# Design review: an antibody Fv against the glycine cleavage system H protein

The target was the glycine cleavage system H protein from Sedimenticola, possibly a single domain of it. H proteins carry a lipoyl group that shuttles intermediates between the enzymes of glycine breakdown.

Target sequence: MQLPDDRRYSPEHVWALVENNELVVGITDHAQSALGSVVSLDLPAKGQNICTSDICGTIESMKTASDLIAPLNARVVDINDSVEMDPEMINEDPYGEGWLLRLTEFDMEEYHKLLDAGSYQELIE

The binder was an antibody Fv, one heavy and one light variable domain. Both chains are numbered sequentially, not by an antibody scheme.

Starting design: VH: EVQLVQSGAEVKKPGASVKVSCKASGFPFLYYSIHWVRQRPGQGLEWIGWIVTSSGFAMFDPKFQGKARITVDASISTAYLELSRLRSDDTAVYYCSRTYLDYWGQGTLVTVSS VL: AVVMTQTPLSLPVTLGQPASISCKSSQSLLMSNGNAWLNWFQQRPGQSPKRLIYLVSNRDSGVPDRFSGSGSGTDFTLKISRVEAEDLGVYYCWQGTHFPDTFGQGTKLEIK

Folding the sequences together gives this model.
């Protein structure tokens, strides 16, 4: 699956897309492939503040669990209810319907410091 | 320059409603949240709630559920706090503030008296 | 909701002397990265609150270096190394780690 070039990436394999002045966050295809079939999630609550590099959630697969690492300082606006009900959506469409969080209160300057698709591709090779 | 300019003082009778405005300038409004904070006479600060300006989604401290409503008009970069069924103990200065409470409006005195 | 307890509630000081204000939270504010959403605000008489410190220890632009914040977990402190007349007013701590956001009760800094 090719990396979308409309968003930014963290070294912890989290993508971040600015959409309608909010930040949409999910895990990369690289990360979901390494995890295998996702079975459950523990996501932050609406209204909660998260901090760059903090563990803000957990993604559990059949084989292992991985920490969800916040890519930026932000506040949680929404959580993907569909993915909580059907976690394999993360495996099937990691860059689309597999999104995890919508965030506000982030800094655009810090967003632009995240990796572009080319830089992230180099990281995972 | 970041500015939050609030509407003027209000005097209301018990049972009425009031709508306080907070006009933002000097920053990209839809990328920030707006918070509302209350300060009753001689008392400390009380966080009321916040609004996501891009979507209009708002959340409140449970103490203000059903009392307060927060809305935005993005076309004029303005947030509003509406208080309903006012009581005398709603008399306070009401402040708007930006993300992480970094910039504050000048405050709006709402007086509720019979 | 997280309760923020400030001590003292009233702090009489002599100009030029240090002052220290404690803020304790009913729950840990510590995050896995070692930081906390803990800010300090100053409210001078008749004015809006002004943020002094964010994320425990970072001074906002224009805040004198005589102000410092520290702490971790549940215990946080604002220090003023040498009190000046313009420092008089009420100081509030605030936490944003746990929804809803909450303030301490305030500490009034006043001249002896």
């Amino acid at each position: 699956m090719q990396l979308p070039d409309d968003r930014r990436y963290s070294p912890e394999h989290v993508w971040a897309l600015v959409e309608n002045n909010e930040l949409v966050v999910g895990i990369t295809d690289h990360a979901q492939s390494a995890l295998g079939s996702v079975v459950s999630l523990d996501l932050p609550a609406k209204g909660q503040n998260i901090c760059t590099s903090d563990i803000c959630g957990t993604i559990e697969s059949m084989k292992t669990a991985s920490d969800l690492i916040a890519p930026l300082n932000a506040r949680v606006v929404d959580i993907n209810d569909s993915v909580e009900m059907d976690p394999e959506m993360i495996n099937e469409d990691p860059y689309g319907e597999g999104w995890l969080l919508r965030l506000t209160e982030f800094d655009m300057e810090e967003y632009h410091k995240l990796l572009d698709a080319g830089s992230y591709q180099e990281l995972i090779e | 320059e970041v500015q939050l300019v609030q509407s003027g003082a209000e005097v209301k009778k018990p049972g009425a409603s009031v709508k306080v405005s907070c006009k933002a300038s000097g920053f990209p409004f839809l990328y920030y949240s707006i918070h509302w904070v209350r300060q009753r006479p001689g008392q400390g600060l009380e966080w009321i709630g916040w609004i996501v300006t891009s979507s209009g989604f708002a959340m409140f401290d449970p103490k203000f559920q059903g009392k307060a409503r927060i809305t935005v008009d993005a076309s004029i970069s303005t947030a509003y706090l509406e208080l309903s069924r006012l009581r005398s103990d709603d008399t306070a200065v009401y402040y708007c503030s930006r993300t992480y409470l970094d910039y504050w409006g000048q405050g709006t005195l709402v007086t509720v008296s019979s | 909701a997280v309760v923020m307890t400030q001590t003292p509630l009233s702090l009489p000081v002599t100009l030029g002397q240090p002052a220290s204000i404690s803020c304790k939270s009913s729950q840990s504010l510590l995050m896995s990265n070692g930081n906390a959403w803990l800010n300090w605000f100053q409210q001078r008489p008749g004015q809006s609150p002004k943020r002094l410190i964010y994320l425990v220890s970072n001074r906002d632009s224009g805040v004198p270096d005589r102000f410092s914040g520290s702490g971790s977990g549940t215990d946080f402190t604002l220090k003023i190394s040498r009190v000046e007349a313009e420092d008089l007013g009420v100081y509030y701590c605030w936490q944003g780690t746990h929804f809803p956001d909450t303030f301490g009760q305030g500490t009034k800094l006043e001249i002896k």

Structures and outcomes here were all computed: a prediction model's rating of the interface, not an assay, settled each verdict.

The site was built mostly from strands and the loops joining them. It was polar and largely acidic, with E22, D54, E105 and D107 on the target, while R75 supplied a positive charge among them. Small hydrophobic patches lay at V18, V76 and V77, and around F106 and M108. The heavy chain covered the E22, E105 and F106 side; the light chain covered the loop from N49 to I55 and reached R75.

Each round tested a substitution on the best design so far, called the parent.

## Round 1: heavy S55L

Heavy S55L, in CDR-H2, was predicted to bind far less strongly than the parent, so the starting design stayed in place. In the parent, S55 made a hydrogen bond to target E22. With leucine, the model could not settle on a reliable placement, so there were no new contacts to read. A likely reason is that leucine, being nonpolar, cannot hydrogen-bond to an acid through its side chain.

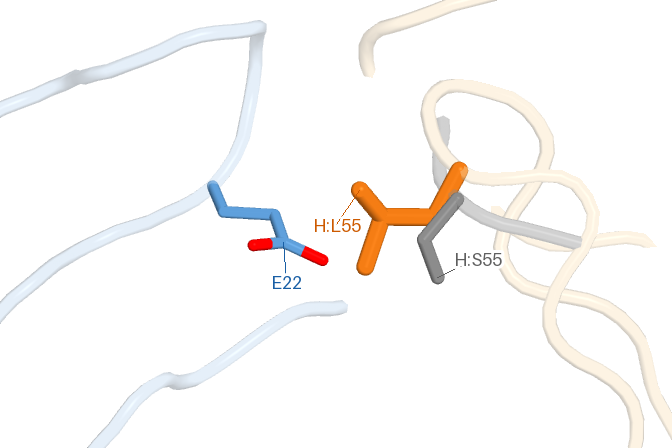
Heavy S55L beside target E22, with the old side chain in gray, the new one in orange and the target's residues in blue. These views use one predicted model apiece and draw its polar contacts as dashes; the description keeps to bonds found in a majority of the models.

## Round 2: heavy Y100R

For heavy Y100R, in CDR-H3, the predicted effect on target engagement was a large improvement over the parent, and the substitution was carried forward. Tyrosine had hydrogen-bonded to the backbone of target A74 and E105 and rested against E105. Arginine kept the bond to the A74 backbone, added one to N49 and formed a salt bridge with E105. It also came close to R75, a like charge. The gain probably reflects the attraction between arginine and the acidic E105, which seems to have outweighed that repulsion.

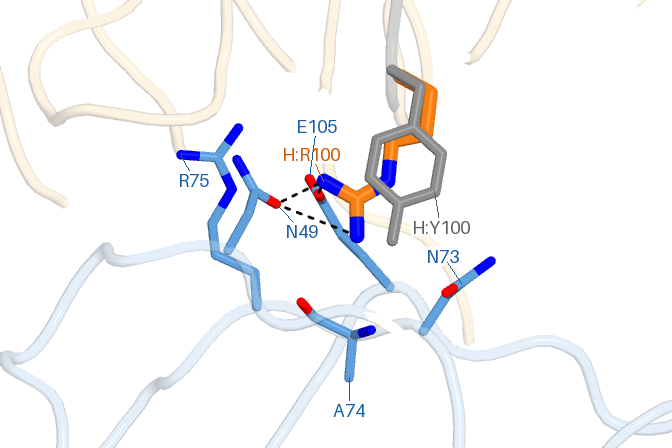
Heavy Y100R among target residues N49, N73, A74, R75 and E105.

## Round 3: light D101T

Light D101T, in CDR-L3, had a predicted outcome of a large loss of affinity, and the parent, now carrying Y100R, was kept. The aspartate had formed a salt bridge with target R75. The threonine version gave no dependable pose, so its own contacts are unknown. Threonine is neutral, so it could not have replaced that ionic pairing, which is the probable cause.

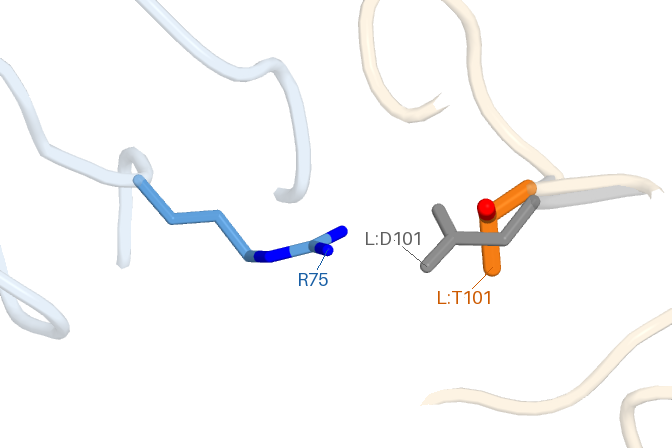
Light D101T near target R75, with the variant laid onto the earlier design's pose.

## Round 4: heavy S54Y

Heavy S54Y, in CDR-H2, was predicted to bind less strongly than the parent, which was retained. The serine had hydrogen-bonded to target E22. Tyrosine instead contacted N20, both by hydrogen bond and by packing. Elsewhere, heavy Y31 lost its contacts with V18 and F106, and heavy L30 exchanged its packing against N21 for a backbone hydrogen bond to the same residue. The larger side chain may have disturbed its neighbors, costing more than the N20 contacts returned.

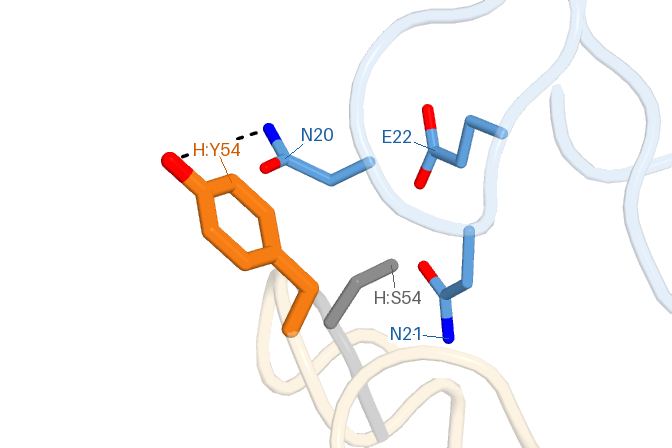
Heavy S54Y with target residues N20, N21 and E22.

## Round 5: heavy S33D

For heavy S33D, in CDR-H1, predicted target engagement was reduced relative to the parent, so the substitution was dropped. S33 had hydrogen-bonded to target E105 and packed against it. Aspartate found hydrogen bonds to N21 and T104, but it also sat close to E105. Nearby, heavy Y31 shifted, losing V18 and N21 and touching N20 instead. Two negative charges side by side probably explain much of the loss, despite the new hydrogen bonds.

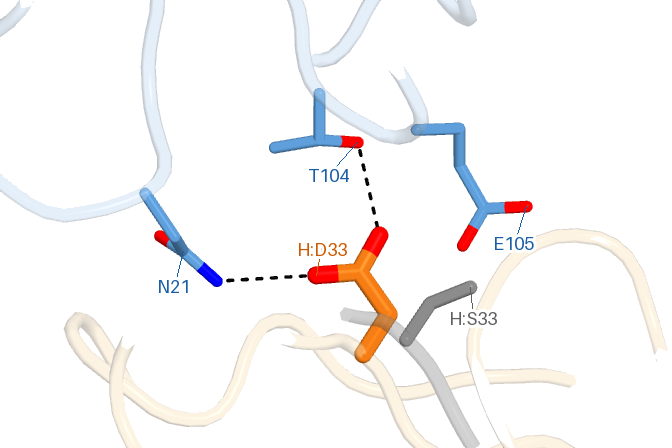
Heavy S33D with target residues N21, T104 and E105.

## Round 6: heavy Y31N

Heavy Y31N, also in CDR-H1, had a predicted outcome of a loss of affinity, and the parent stood. Tyrosine had covered target V18, N21, F106 and M108 and hydrogen-bonded to N21. Asparagine kept only a marginal contact with N21. Heavy S54 also moved its hydrogen bond from E22 to N21. Asparagine is smaller and has no aromatic ring, so it probably left the hydrophobic patch uncovered.

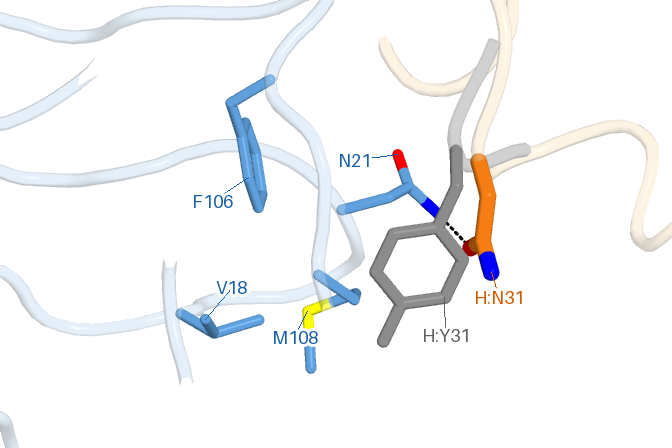
Heavy Y31N with target residues V18, N21, F106 and M108.

## Round 7: heavy H35S

Heavy H35S, at the end of CDR-H1, was predicted to bind far less strongly than the parent, which therefore remained. Histidine had hydrogen-bonded to target E105; serine held no lasting contact with the target. The change was felt in CDR-H2 too, where heavy W50 lost its packing on T104 and heavy S55 its hydrogen bond to E22. Serine is probably too short to do histidine's job here.

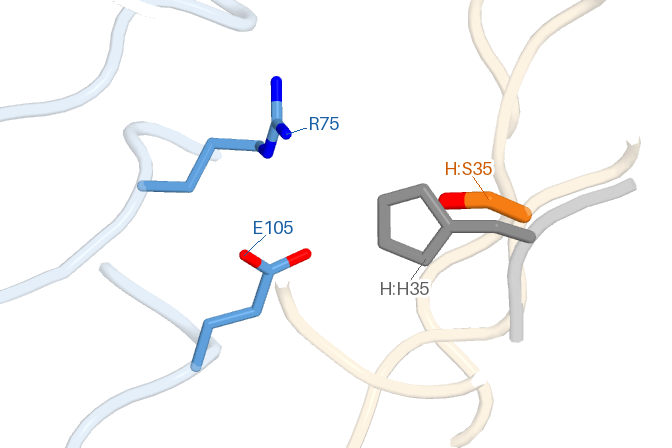
Heavy H35S with target residues R75 and E105.

## Round 8: heavy S55M

For heavy S55M, a second substitution at this CDR-H2 position, the predicted effect on target engagement was a reduction relative to the parent, and it was not adopted. Methionine gave up the serine's hydrogen bond to target E22 and packed instead against E22, V77 and R102. Heavy Y31 also lost its contact with V18. More contact did not mean a better result, perhaps because a nonpolar side chain is poorly suited to a spot beside charged E22 and R102.

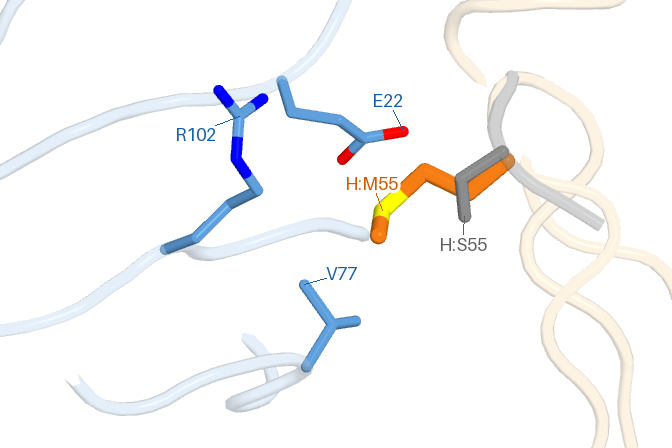
Heavy S55M with target residues E22, V77 and R102.

## Round 9: heavy F57I

Heavy F57I, in CDR-H2, had a predicted outcome of essentially no change in affinity, so the parent was left as it was. Phenylalanine had packed against target V77, and isoleucine only grazed it. As most of that contact disappeared without visible cost, the phenylalanine was probably contributing little.

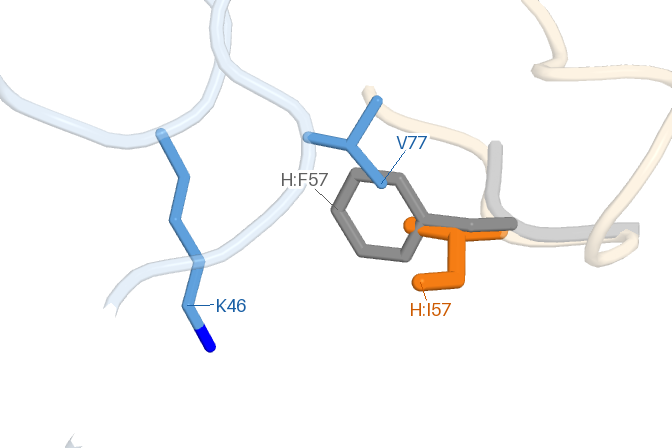
Heavy F57I with target residues K46 and V77.

## Round 10: heavy V52P

Heavy V52P, in CDR-H2, was predicted to bind more strongly than the parent, and it joined Y100R in the new one. Valine and proline both packed against target V77 and T104, so the direct contacts do not explain the gain. Around them, heavy W50 picked up G47 and heavy S54 packed on E22, while heavy S55 lost its hydrogen bond to E22. Heavy R100 was also no longer crowded against R75, and relief from that like-charge contact may have helped.

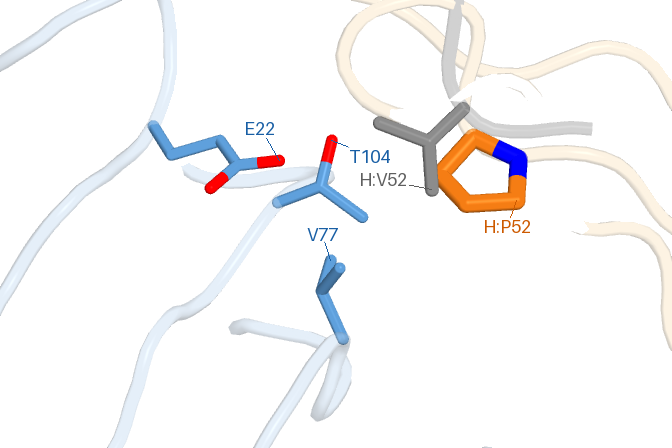
Heavy V52P with target residues E22, V77 and T104.

## Round 11: heavy W50R

For heavy W50R, at the start of CDR-H2, predicted target engagement was greatly reduced relative to the parent, which was kept. Tryptophan had packed against target G47, R75 and T104 and hydrogen-bonded to E105. Arginine kept only R75, a like charge. Heavy H35 lost its hydrogen bond to E105 and heavy P52 its packing on T104; a few new contacts from heavy Y31 and the light chain did not compensate. Swapping a broad aromatic surface for a positive charge beside R75 is the probable fault.

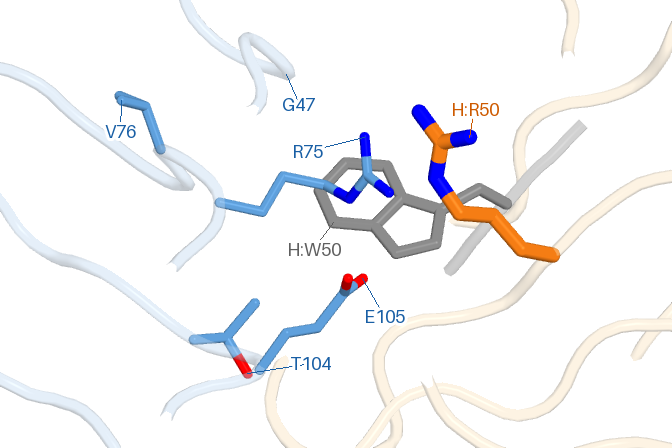
Heavy W50R with target residues G47, R75, V76, T104 and E105.

## Round 12: heavy T99E

Heavy T99E, in CDR-H3, had a predicted outcome of a large loss of affinity, and the parent was unchanged. Threonine had packed against target E105. Glutamate still touched E105 but brought a second negative charge up to it, and a new backbone hydrogen bond from light N33 to D54 did not make up the difference. Repulsion between the two acids is the likely reason.

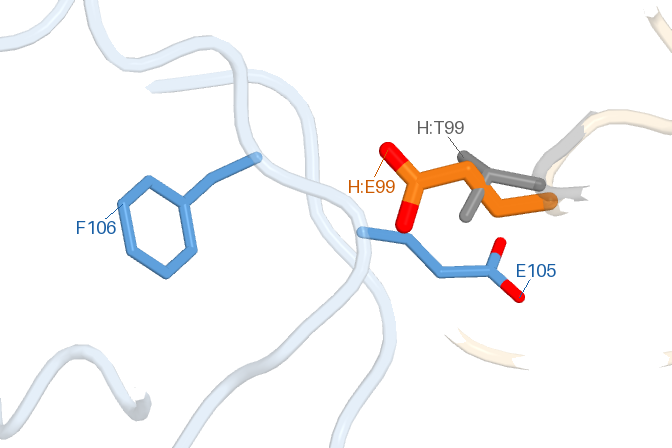
Heavy T99E with target residues E105 and F106.

## Round 13: heavy L30T

Heavy L30T, in CDR-H1, was predicted to bind far less strongly than the parent, so leucine stayed. Leucine had packed against target N21, while threonine hydrogen-bonded to it. Heavy Y31 lost V18 and F106, and heavy R100 again came close to R75. The smaller, more polar threonine probably gave less support to the surrounding packing, though the contacts alone do not account for so large a drop.

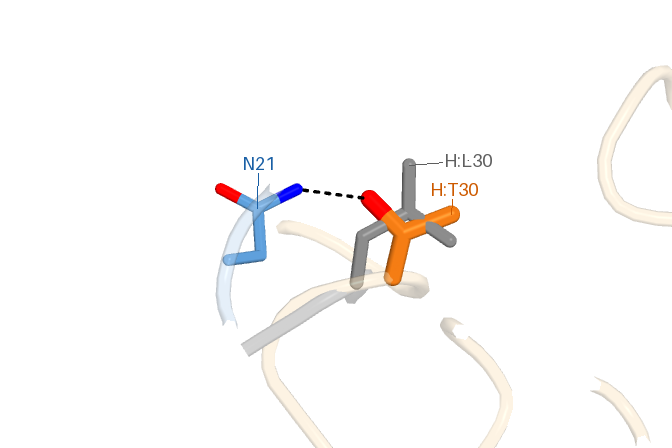
Heavy L30T with target residue N21.

## Round 14: heavy T99S

For heavy T99S, back in CDR-H3, the predicted effect on target engagement was an improvement over the parent, and the substitution was carried forward with Y100R and V52P. Threonine and serine both packed against target E105, and no other contact changed, so the contacts do not explain the gain. Serine is slightly smaller, and a small neutral residue may simply fit better here.

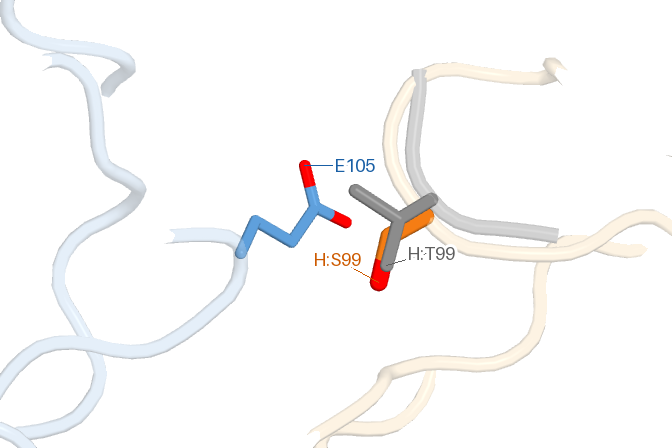
Heavy T99S with target residue E105.

## Round 15: light D101Q

Light D101Q, in CDR-L3, had a predicted outcome of a large loss of affinity, and the parent was kept. The aspartate's salt bridge with target R75 was again at stake, and again the model offered no trustworthy pose. Glutamine is polar but uncharged, so the missing negative charge is the probable reason, as it was for threonine.

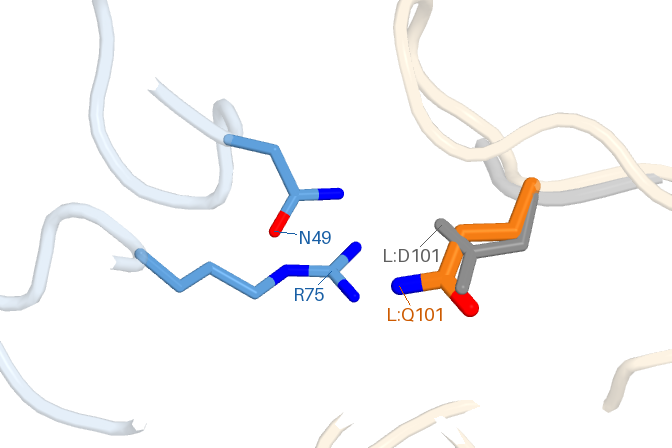
Light D101Q with target residues N49 and R75, with the variant laid onto the earlier design's pose.

## The final design

The best design carried heavy V52P, T99S and Y100R on an unchanged light chain. It was predicted to bind far more strongly than the starting design.

Final design: VH: EVQLVQSGAEVKKPGASVKVSCKASGFPFLYYSIHWVRQRPGQGLEWIGWIPTSSGFAMFDPKFQGKARITVDASISTAYLELSRLRSDDTAVYYCSRSRLDYWGQGTLVTVSS VL: AVVMTQTPLSLPVTLGQPASISCKSSQSLLMSNGNAWLNWFQQRPGQSPKRLIYLVSNRDSGVPDRFSGSGSGTDFTLKISRVEAEDLGVYYCWQGTHFPDTFGQGTKLEIK

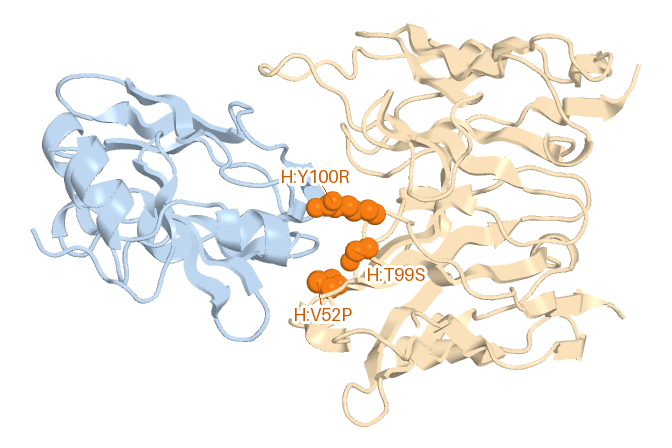
The whole final complex, with the target in pale blue, the binder in pale orange and the side chains that differ from the start as orange spheres.

## What this target wants from a binder

The predictions favor matching charge around E105 and R75. Near E105, arginine at heavy 100 was favored, and in the final model it hydrogen-bonded to the E105 backbone. Histidine at heavy 35 should stay, since serine lost its hydrogen bond to E105. Heavy 33 and 99 are best kept small and neutral, because an acid at either was unfavorable. Opposite R75, light 101 needs its aspartate; neither neutral replacement was tolerated.

Aromatic and hydrophobic side chains matter at the heavy chain's edge. Tyrosine at 31 covered V18, F106 and M108, tryptophan at 50 spanned G47, R75 and T104, and leucine at 30 outperformed threonine. Proline was favored at 52, for reasons the contacts only partly suggest. Position 57 looked tolerant.

Near E22, serine was preferred at heavy 54 over tyrosine, and at 55 over leucine and methionine. The value of the S55 hydrogen bond itself is less certain, since it vanished when V52P brought a gain. Light M31, S32, N33 and W37 lined the N49 to I55 loop in the final model but were never varied, so their importance is untested.

The main things to avoid are acids beside E105, an arginine in place of W50 beside R75, and bulky or greasy side chains beside E22.